The target is a CRM domain-containing protein from Archaea.

Target sequence: MGDTSIMSRKVPESIRKEALSHDFQATIRIGKSGITETLLSEIDSQLTSKGIVKIKLNRGLFEKTDIPGVWDYISQETNSILVLARGNVGVLWR

Starting antibody Fv, numbered sequentially along each chain: VH: EVQLLESGGGLVQPGGSLRLSCAASGFAFIYWYMSWVRQAPGKGLEWVSAISPRGGSTYYADSVKGRFTISRDNSKNTLYLQMNSLRAEDTAVYYCAKMIISRGSFDFWGQGTLVTVSS VL: DIVMTQSPDSLAVSLGERATINCKSSQSLYVSNFGKDSLAWYQQKPGQPPKLLIYWASYRESGVPDRFSGSGSGTDFTLTISSLQAEDVAVYYCQQALSYPVTFGQGTKVEIK

Folding the sequences together gives this model.
């Protein structure tokens, strides 16, 4: 009887607007080291301090067909909500 | 090329056990939520279980809770379903399916393996 | 649990004609994360596993012919096959993944009239 949501339906409109904002800059880029424990810790730190983080994947780092799984993975590993996923750009909220 | 190959099905008596395997290849298995979905002969689709990429979260249909255990071994690119205390109503083809959470969909399915629970 | 109800249970359509399948969910499938409905459609031919056709209610999966289209929102959804082909004879399922347990409609069998 607890929360069974696969995806949150309760993302505030202000958060969605911030995620889409032209002024919202990526503060994390994932490069050839991939998705490491250190990277996940950095994402967690920014989520704790700022509540929202924009992430860019380097081009060619992952096969295009794997990219949706990569965003789902990062969201799961940081216990955060994926609010934007457009190719190599993603936004997490917590 | 994505491949999901289920194995381990067979005939078992009520109360028995089986362990299903799903060998995955052609995609980065470690990033994906995986599910088991079953289909009784001549019937519709019933979701059975799901597991997160590193196995930290597992989910079950009420009909199988406490009897079935989903697991994965990412070093072998393999998904498992341990089925205990089997009942006649568990008779079905069991599919392994790759899940995109953000799209709410299963974008690739294996061929299935048949489990028959019968006296 | 979210109950998914399809109509009709079976449908006979002449080659080249339109086939329309309805799916109703017991609660809204809208997801504010992306502004989309968490609704997928699958095709299953005899002896084969299901194949994804449509996700997010209206987005066609890669490699799916454009005669397949999805529409609707909230609780009411439609799969349309604009010009039925012989290879489209199958059972079609809708599915929600807004919440666990993931649930499917009961299926709609499409046949040539």
């Amino acid at each position: 009887m607890g929360d069974t949501s696969i995806m949150s339906r309760k993302v505030p409109e202000s958060i969605r607007k911030e995620a889409l904002s032209h002024d919202f800059q990526a503060t994390i880029r994932i490069g050839k080291s991939g998705i490491t424990e250190t990277l996940l810790s950095e994402i967690d730190s920014q989520l704790t301090s700022k509540g929202i983080v924009k992430i860019k994947l380097n081009r060619g780092l992952f096969e295009k067909t794997d990219i949706p799984g990569v965003w789902d993975y990062i969201s799961q590993e940081t216990n955060s909500i994926l609010v934007l996923a457009r190719g190599n750009v993603g936004v997490l909220w917590r | 090329e994505v491949q999901l190959l289920e194995s381990g099905g067979g005939l078992v008596q009520p109360g028995g056990s089986l362990r299903l395997s799903c060998a995955a290849s052609g995609f980065a298995f470690i990033y994906w939520y995986m599910s088991w979905v079953r289909q009784a002969p001549g019937k519709g689709l019933e979701w059975v279980s799901a597991i997160s990429p590193r196995g930290g979260s597992t989910y079950y249909a009420d009909s199988v809770k406490g009897r079935f255990t989903i697991s994965r071994d990412n070093s072998k690119n393999t998904l498992y379903l341990q089925m205990n205390s089997l009942r006649a109503e568990d008779t079905a083809v069991y599919y392994c399916a790759k899940m995109i959470i953000s799209r709410g969909s299963f974008d690739f399915w294996g061929q299935g393996t048949l489990v028959t629970v019968s006296s | 649990d979210i109950v998914m109800t399809q109509s009709p249970d079976s449908l006979a359509v002449s080659l080249g004609e339109r086939a329309t399948i309805n799916c109703k969910s017991s609660q809204s499938l809208y997801v504010s994360n992306f502004g989309k409905d968490s609704l997928a459609w699958y095709q299953q031919k005899p002896g084969q596993p299901p194949k994804l056709l449509i996700y997010w209610a209206s987005y066609r999966e890669s490699g799916v012919p454009d005669r397949f289209s999805g529409s609707g929102s909230g609780t009411d959804f439609t799969l349309t096959i604009s010009s039925l082909q012989a290879e489209d004879v199958a059972v079609y399922y809708c599915q929600q993944a807004l919440s666990y347990p993931v649930t499917f409609g009961q299926g709609t069998k499409v046949e040539i009239k």

All structures and binding effects described here are computed, not measured.

Heavy-chain A28H weakens predicted binding. In the parent, Ala28 of CDR-H1 hydrogen-bonds through its backbone to Asp66, on a target helix. Histidine also bonds to Asp66 and rests against it, but heavy-chain Tyr33 loses its hydrogen bond to target Gln76. The larger side chain may shift the loop, so the edit is dropped.

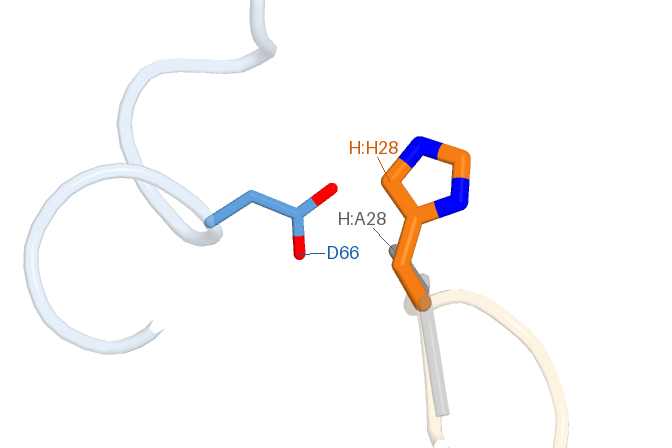
Heavy-chain A28H beside target Asp66, with the old side chain in gray, the new one in orange and target residues in blue. Here and below, any dashes link polar atoms that lie close in one sampled model; only those that persist from model to model count as bonds in the text.

With light-chain A97S, the modelled interface is essentially unchanged. This CDR-L3 position only grazes the target, at Ile6 as alanine and at Met7 as serine, and the added hydroxyl finds no partner there. Light-chain Phe34 loses its contact with target Met7 at no evident cost. The parent stays.

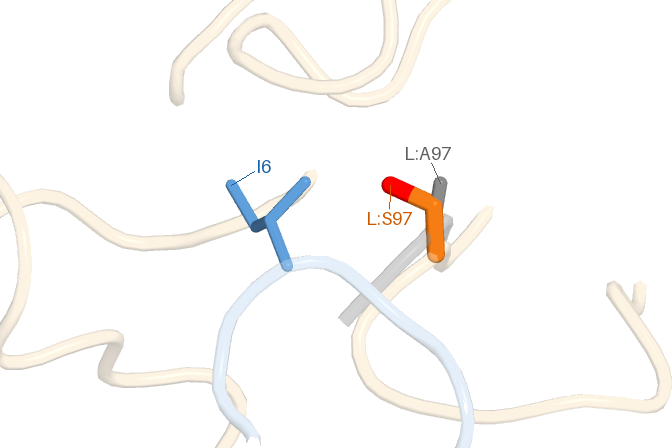
Light-chain A97S near target Ile6.

The mutant combining heavy-chain S102A with light-chain S32A+Y100F has much weaker predicted binding, and no reliable pose emerges. Each edit removes a hydroxyl. In the parent, heavy-chain Ser102 bonds to target Asp72, light-chain Ser32 bonds to the backbone of target Arg9 and Val11, and light-chain Tyr100 lies against target Ile6. Losing the serine hydrogen bonds is a plausible cause, but the edits cannot be judged separately. None is kept.

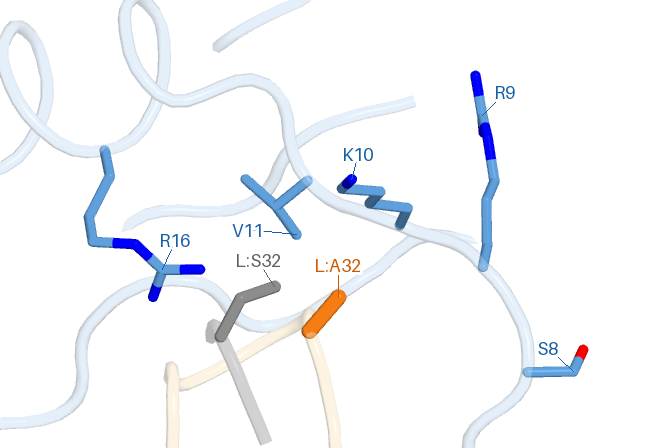
Light-chain S32A with target Ser8, Arg9, Lys10, Val11 and Arg16.

Heavy-chain Y31K makes the modelled interface deteriorate sharply, leaving the complex without a dependable pose. The parent's Tyr31, in CDR-H1, nestles among target Ile35, Phe62, Val70 and Tyr73. Lysine probably fails because it replaces a broad ring with a flexible chain and brings a charge into this largely hydrophobic pocket. The tyrosine remains.

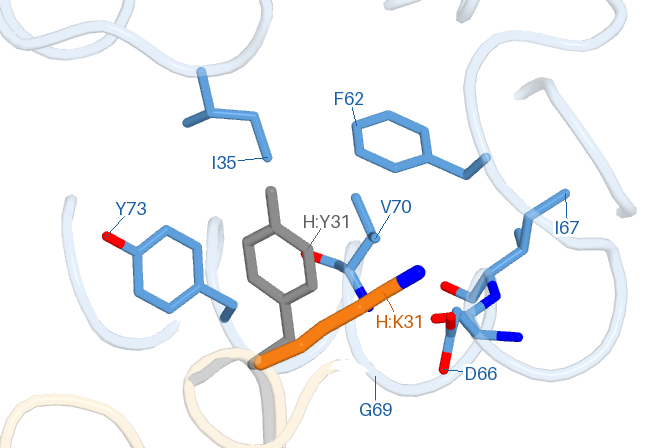
Heavy-chain Y31K, laid onto the parent's pose, with target Ile35, Phe62, Val70 and Tyr73 among the surrounding residues.

Light-chain S99E strengthens predicted binding. Serine and glutamate at this CDR-L3 position both merely brush target Thr4, Ser5 and Ile6, so the contacts do not explain the gain. A negative charge might suit the target's N-terminal region, which includes Arg9 and Lys10, though no salt bridge appears. This mutant becomes the parent.

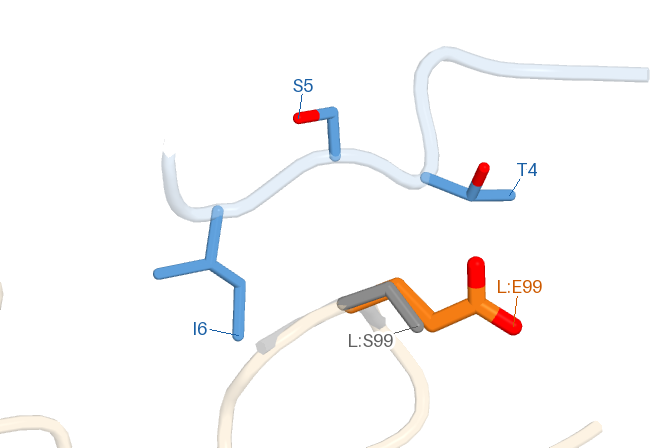
Light-chain S99E alongside target Thr4, Ser5 and Ile6.

Predicted binding is weaker with heavy-chain I101F. Like isoleucine, phenylalanine at this CDR-H3 position sits against target Ile6 and Asp72 and keeps a backbone hydrogen bond to Asp72. Elsewhere, heavy-chain Trp32 loses its bond to target Asp66, and heavy-chain Arg54 no longer leans on target Glu77. The ring may displace the heavy chain slightly without gaining a partner, and it is not retained.

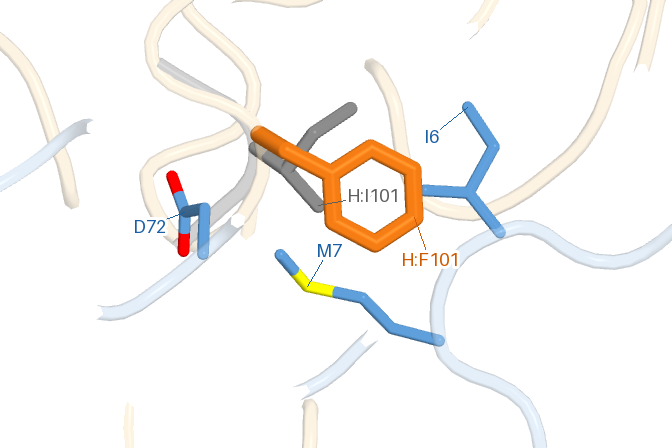
Heavy-chain I101F with target Ile6, Met7 and Asp72.

When heavy-chain Y31N+G104P is combined with light-chain Y100K, the modelled interface deteriorates severely and no trustworthy pose is found. Asparagine takes the ring out of the pocket around target Phe62, while lysine removes the ring next to target Ile6. Heavy-chain Gly104 has no consistent target contact, but proline could constrain CDR-H3. The result echoes heavy-chain Y31K, although any of these edits could contribute. The parent is unchanged.

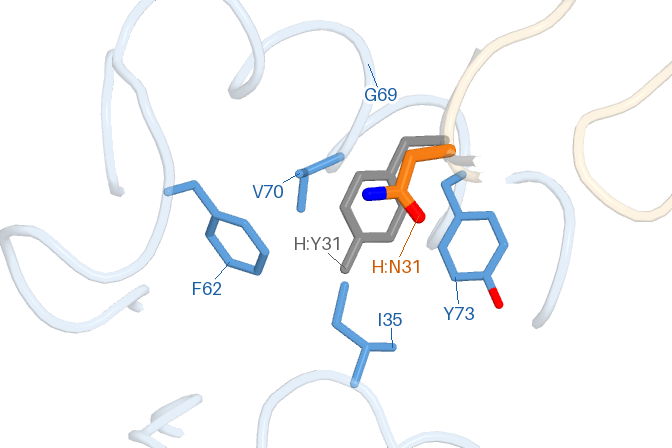
Heavy-chain Y31N, superimposed on the parent's pose, with target Ile35, Phe62, Gly69, Val70 and Tyr73.

The modelled interface improves with heavy-chain W32F+Y33N plus light-chain L98I. In CDR-H1, Phe32 still covers target Asp66 and Gly69, but gives up tryptophan's hydrogen bond to Asp66 and its contact with Pro68. Heavy-chain Asn33 preserves the bond to target Gln76 with less bulk. In CDR-L3, Ile98 stays against target Arg9 and extends backbone pairing from target Ile6 to Met7. Better pairing or an easier fit against the helix could be responsible, but no edit is isolated. All three pass into the new parent.

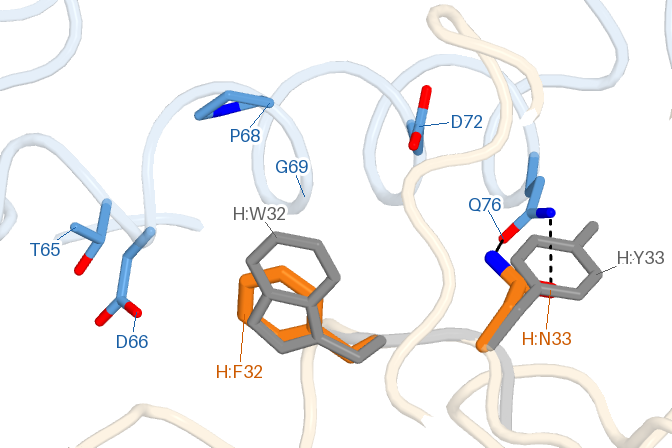
Heavy-chain W32F+Y33N facing target Thr65, Asp66, Pro68, Gly69, Asp72 and Gln76.

Heavy-chain R54T gives stronger predicted binding. Arg54, in CDR-H2, forms salt bridges with target Glu37 and Glu77 and lies against Tyr73, whereas threonine only skims Tyr73 and Glu77. Heavy-chain Ala28 meanwhile settles against target Asp66. Exposed salt bridges can contribute little once the costs of shedding water and immobilizing a long side chain are paid, which may be the case here. The edit is carried forward.

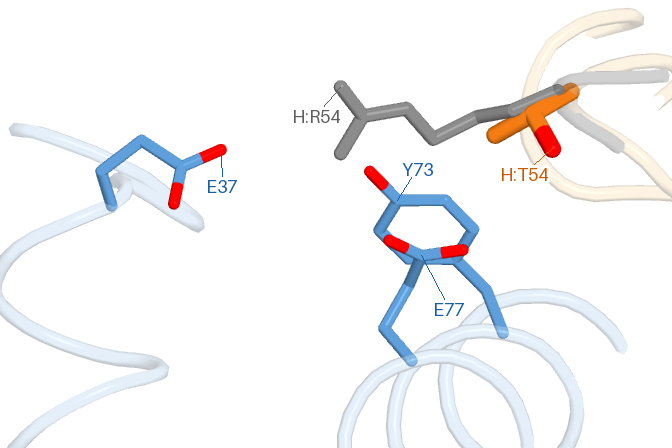
Heavy-chain R54T near target Glu37, Tyr73 and Glu77.

With light-chain F34L, predicted binding is far weaker. Phe34 of CDR-L1 lies across Leu82, Val83 and Leu84 on a target strand, and leucine makes only glancing contact with these and with Met7. Light-chain Ser32 also loses its bond to the backbone of target Val11, and heavy-chain Ala28 eases off target Asp66. Hydrophobicity alone seems insufficient, as the strand appears to need the ring's reach and flat face. Phenylalanine stays.

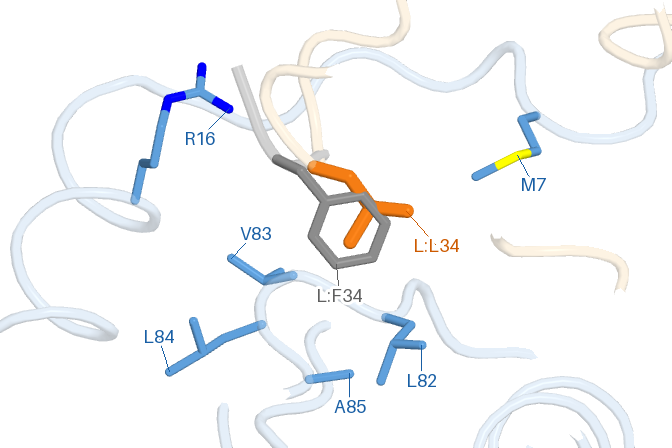
Light-chain F34L with target Met7, Arg16 and the strand from Leu82 to Ala85.

Heavy-chain S57N leaves predicted binding about the same. Ser57 of CDR-H2 bonds to target Gln76 in the starting design, but has no persistent target contact in the current parent, and neither does asparagine. Exchanging small polar residues here appears to matter little, and the edit is not adopted.

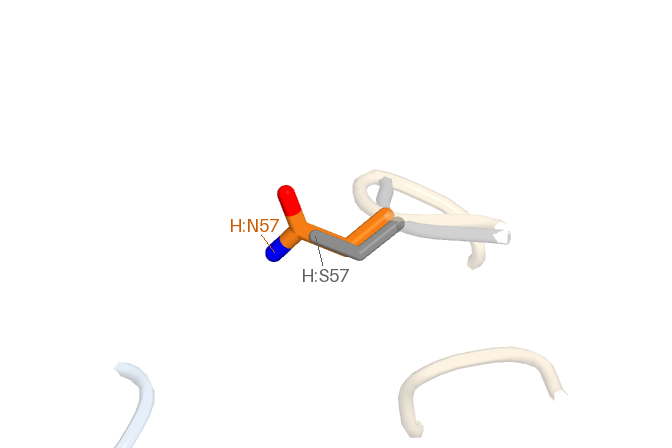
Heavy-chain S57N, with no target residue close enough to be drawn.

Light-chain Y100W brings no appreciable change to the modelled interface. Tryptophan preserves tyrosine's backbone pairing with target Thr4 and its contact with Ile6, and also rests on Thr4. Either ring seems adequate at this CDR-L3 position, where the hydrogen bonding runs through the main chain. The parent keeps tyrosine.

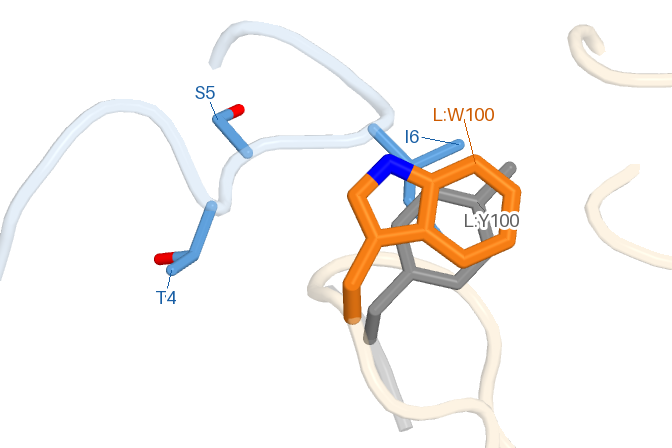
Light-chain Y100W beside target Thr4, Ser5 and Ile6.

For heavy-chain I30F+Y31F together with light-chain S32V, the modelled interface deteriorates. Heavy-chain Phe30 presses on target Tyr73, which isoleucine hardly reaches, and heavy-chain Phe31 fills the same pocket as tyrosine while also touching target Gly69. Light-chain Val32 keeps the backbone bond to target Arg16 but cannot reproduce serine's bonds to the backbone of Arg9, Lys10 and Val11. That loss may outweigh both the added packing and a new bond from light-chain Asn33 to the backbone of target Leu82, though the edits are not separated. The mutant is set aside.

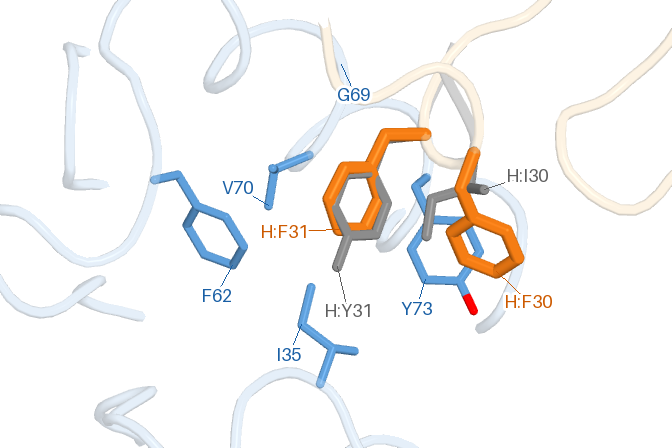
Heavy-chain I30F+Y31F with target Ile35, Phe62, Gly69, Val70 and Tyr73.

Heavy-chain I100F results in weaker predicted binding. Ile100 of CDR-H3 rests on target Pro68. Phenylalanine reaches Gly69 as well, but heavy-chain Ala28 loses its packing against target Asp66. As at neighboring position 101, a ring may nudge the heavy chain out of its fit along the helix, so isoleucine is retained.

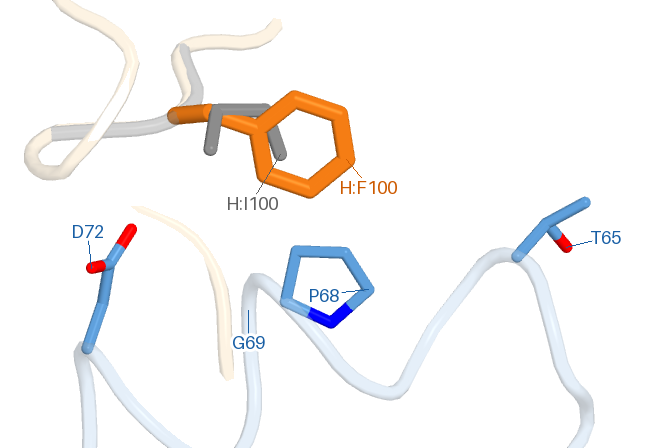
Heavy-chain I100F near target Thr65, Pro68, Gly69 and Asp72.

The modelled interface deteriorates markedly with light-chain N33K. Asn33 of CDR-L1 sits against target Ser8 and Val11, while lysine contacts Ile81 instead. Light-chain Ser32 loses its bond to the backbone of target Val11, and heavy-chain Ala28 no longer packs against target Asp66. A positive charge is probably unwelcome among these nonpolar side chains and near target Arg16. The edit is discarded.

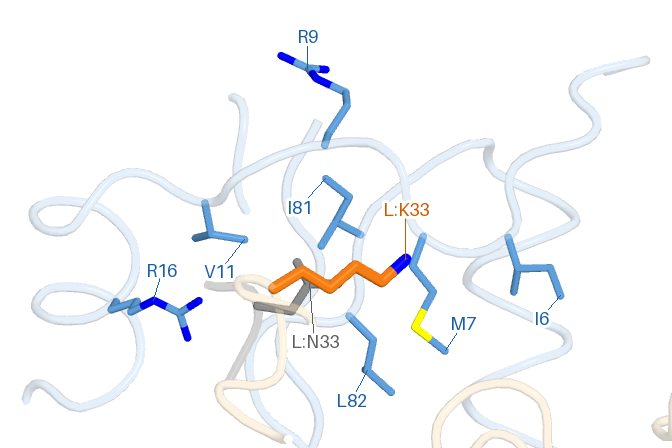
Light-chain N33K with nearby target residues including Arg9, Val11, Arg16 and Ile81.

Heavy-chain P53L makes predicted binding weaker. Pro53 of CDR-H2 lies against target Tyr73, and leucine extends that contact to Gln76. Other contacts appear, including heavy-chain Met99 with target Ile6 and a bond from light-chain Tyr30 to target Arg16. However, heavy-chain Asn33 loses its bond to target Gln76, and heavy-chain Ile101 its packing on target Asp72. Leucine may crowd the helix or relax a loop shape that proline holds. The parent stands.

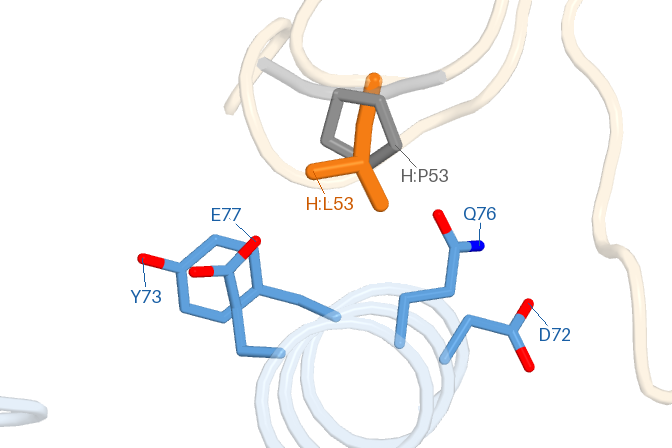
Heavy-chain P53L facing target Asp72, Tyr73, Gln76 and Glu77.

With light-chain N33Y, predicted binding holds roughly level. Where asparagine touches target Ser8 and Val11, tyrosine lies against Val11, Ile81 and Val83, bonds to the Met7 backbone, and uses its own backbone to bond to Arg16. Heavy-chain Thr54 gains a bond to target Glu77, but light-chain Ser32 loses its bond to target Val11, so gains and losses may cancel. Tolerance of this large, neutral residue suggests that lysine's problem is charge more than size. The edit is not kept.

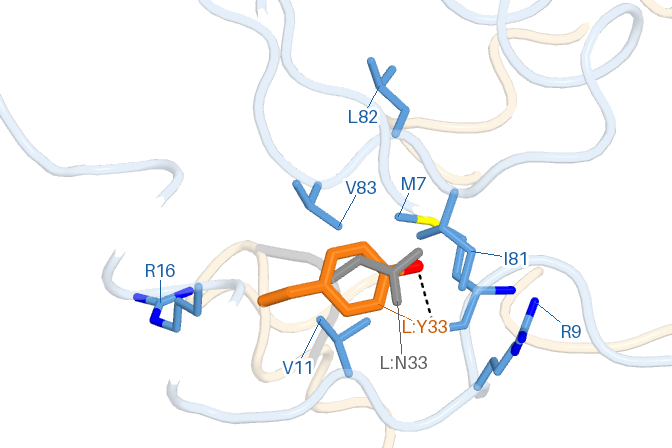
Light-chain N33Y with target Met7, Arg9, Val11, Arg16, Ile81, Leu82 and Val83.

The best design overall carries heavy-chain W32F+Y33N+R54T and light-chain L98I+S99E. Its predicted binding is much stronger than that of the starting design, and its interface is modelled with confidence.

Final sequence: VH: EVQLLESGGGLVQPGGSLRLSCAASGFAFIYFNMSWVRQAPGKGLEWVSAISPTGGSTYYADSVKGRFTISRDNSKNTLYLQMNSLRAEDTAVYYCAKMIISRGSFDFWGQGTLVTVSS VL: DIVMTQSPDSLAVSLGERATINCKSSQSLYVSNFGKDSLAWYQQKPGQPPKLLIYWASYRESGVPDRFSGSGSGTDFTLTISSLQAEDVAVYYCQQAIEYPVTFGQGTKVEIK

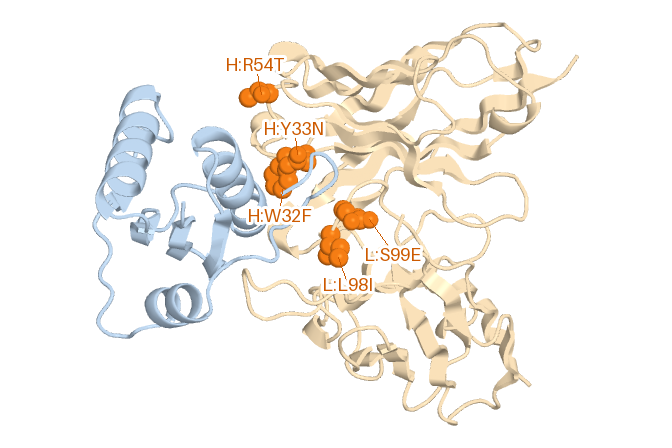
The whole final complex, with the target in pale blue, the binder in pale orange and side chains that differ from the start as orange spheres.

Against this target, the predictions favor aromatic anchors at heavy-chain 31, in the pocket of target Ile35, Phe62, Val70 and Tyr73, and at light-chain 34, across the target strand from Leu82 to Leu84. They also favor keeping the serines at heavy-chain 102, which bonds to target Asp72, and light-chain 32, which bonds to the target backbone from Arg9 to Val11, though both are changed only in combinations. CDR-L3 pairs backbone to backbone with the target's N-terminal segment, and does well with isoleucine at 98, glutamate at 99 and tyrosine or tryptophan at 100.

Along the target helix, the preferred heavy-chain residues are mostly compact: alanine at 28, proline at 53, threonine at 54 and isoleucine at 100 and 101, with Phe32 and Asn33 supported as part of a combined mutant. The models argue against added bulk at these compact positions, lysine at heavy-chain 31 or light-chain 33, and leucine in place of the ring at light-chain 34. Extra contacts or salt bridges alone are no guarantee of stronger predicted binding.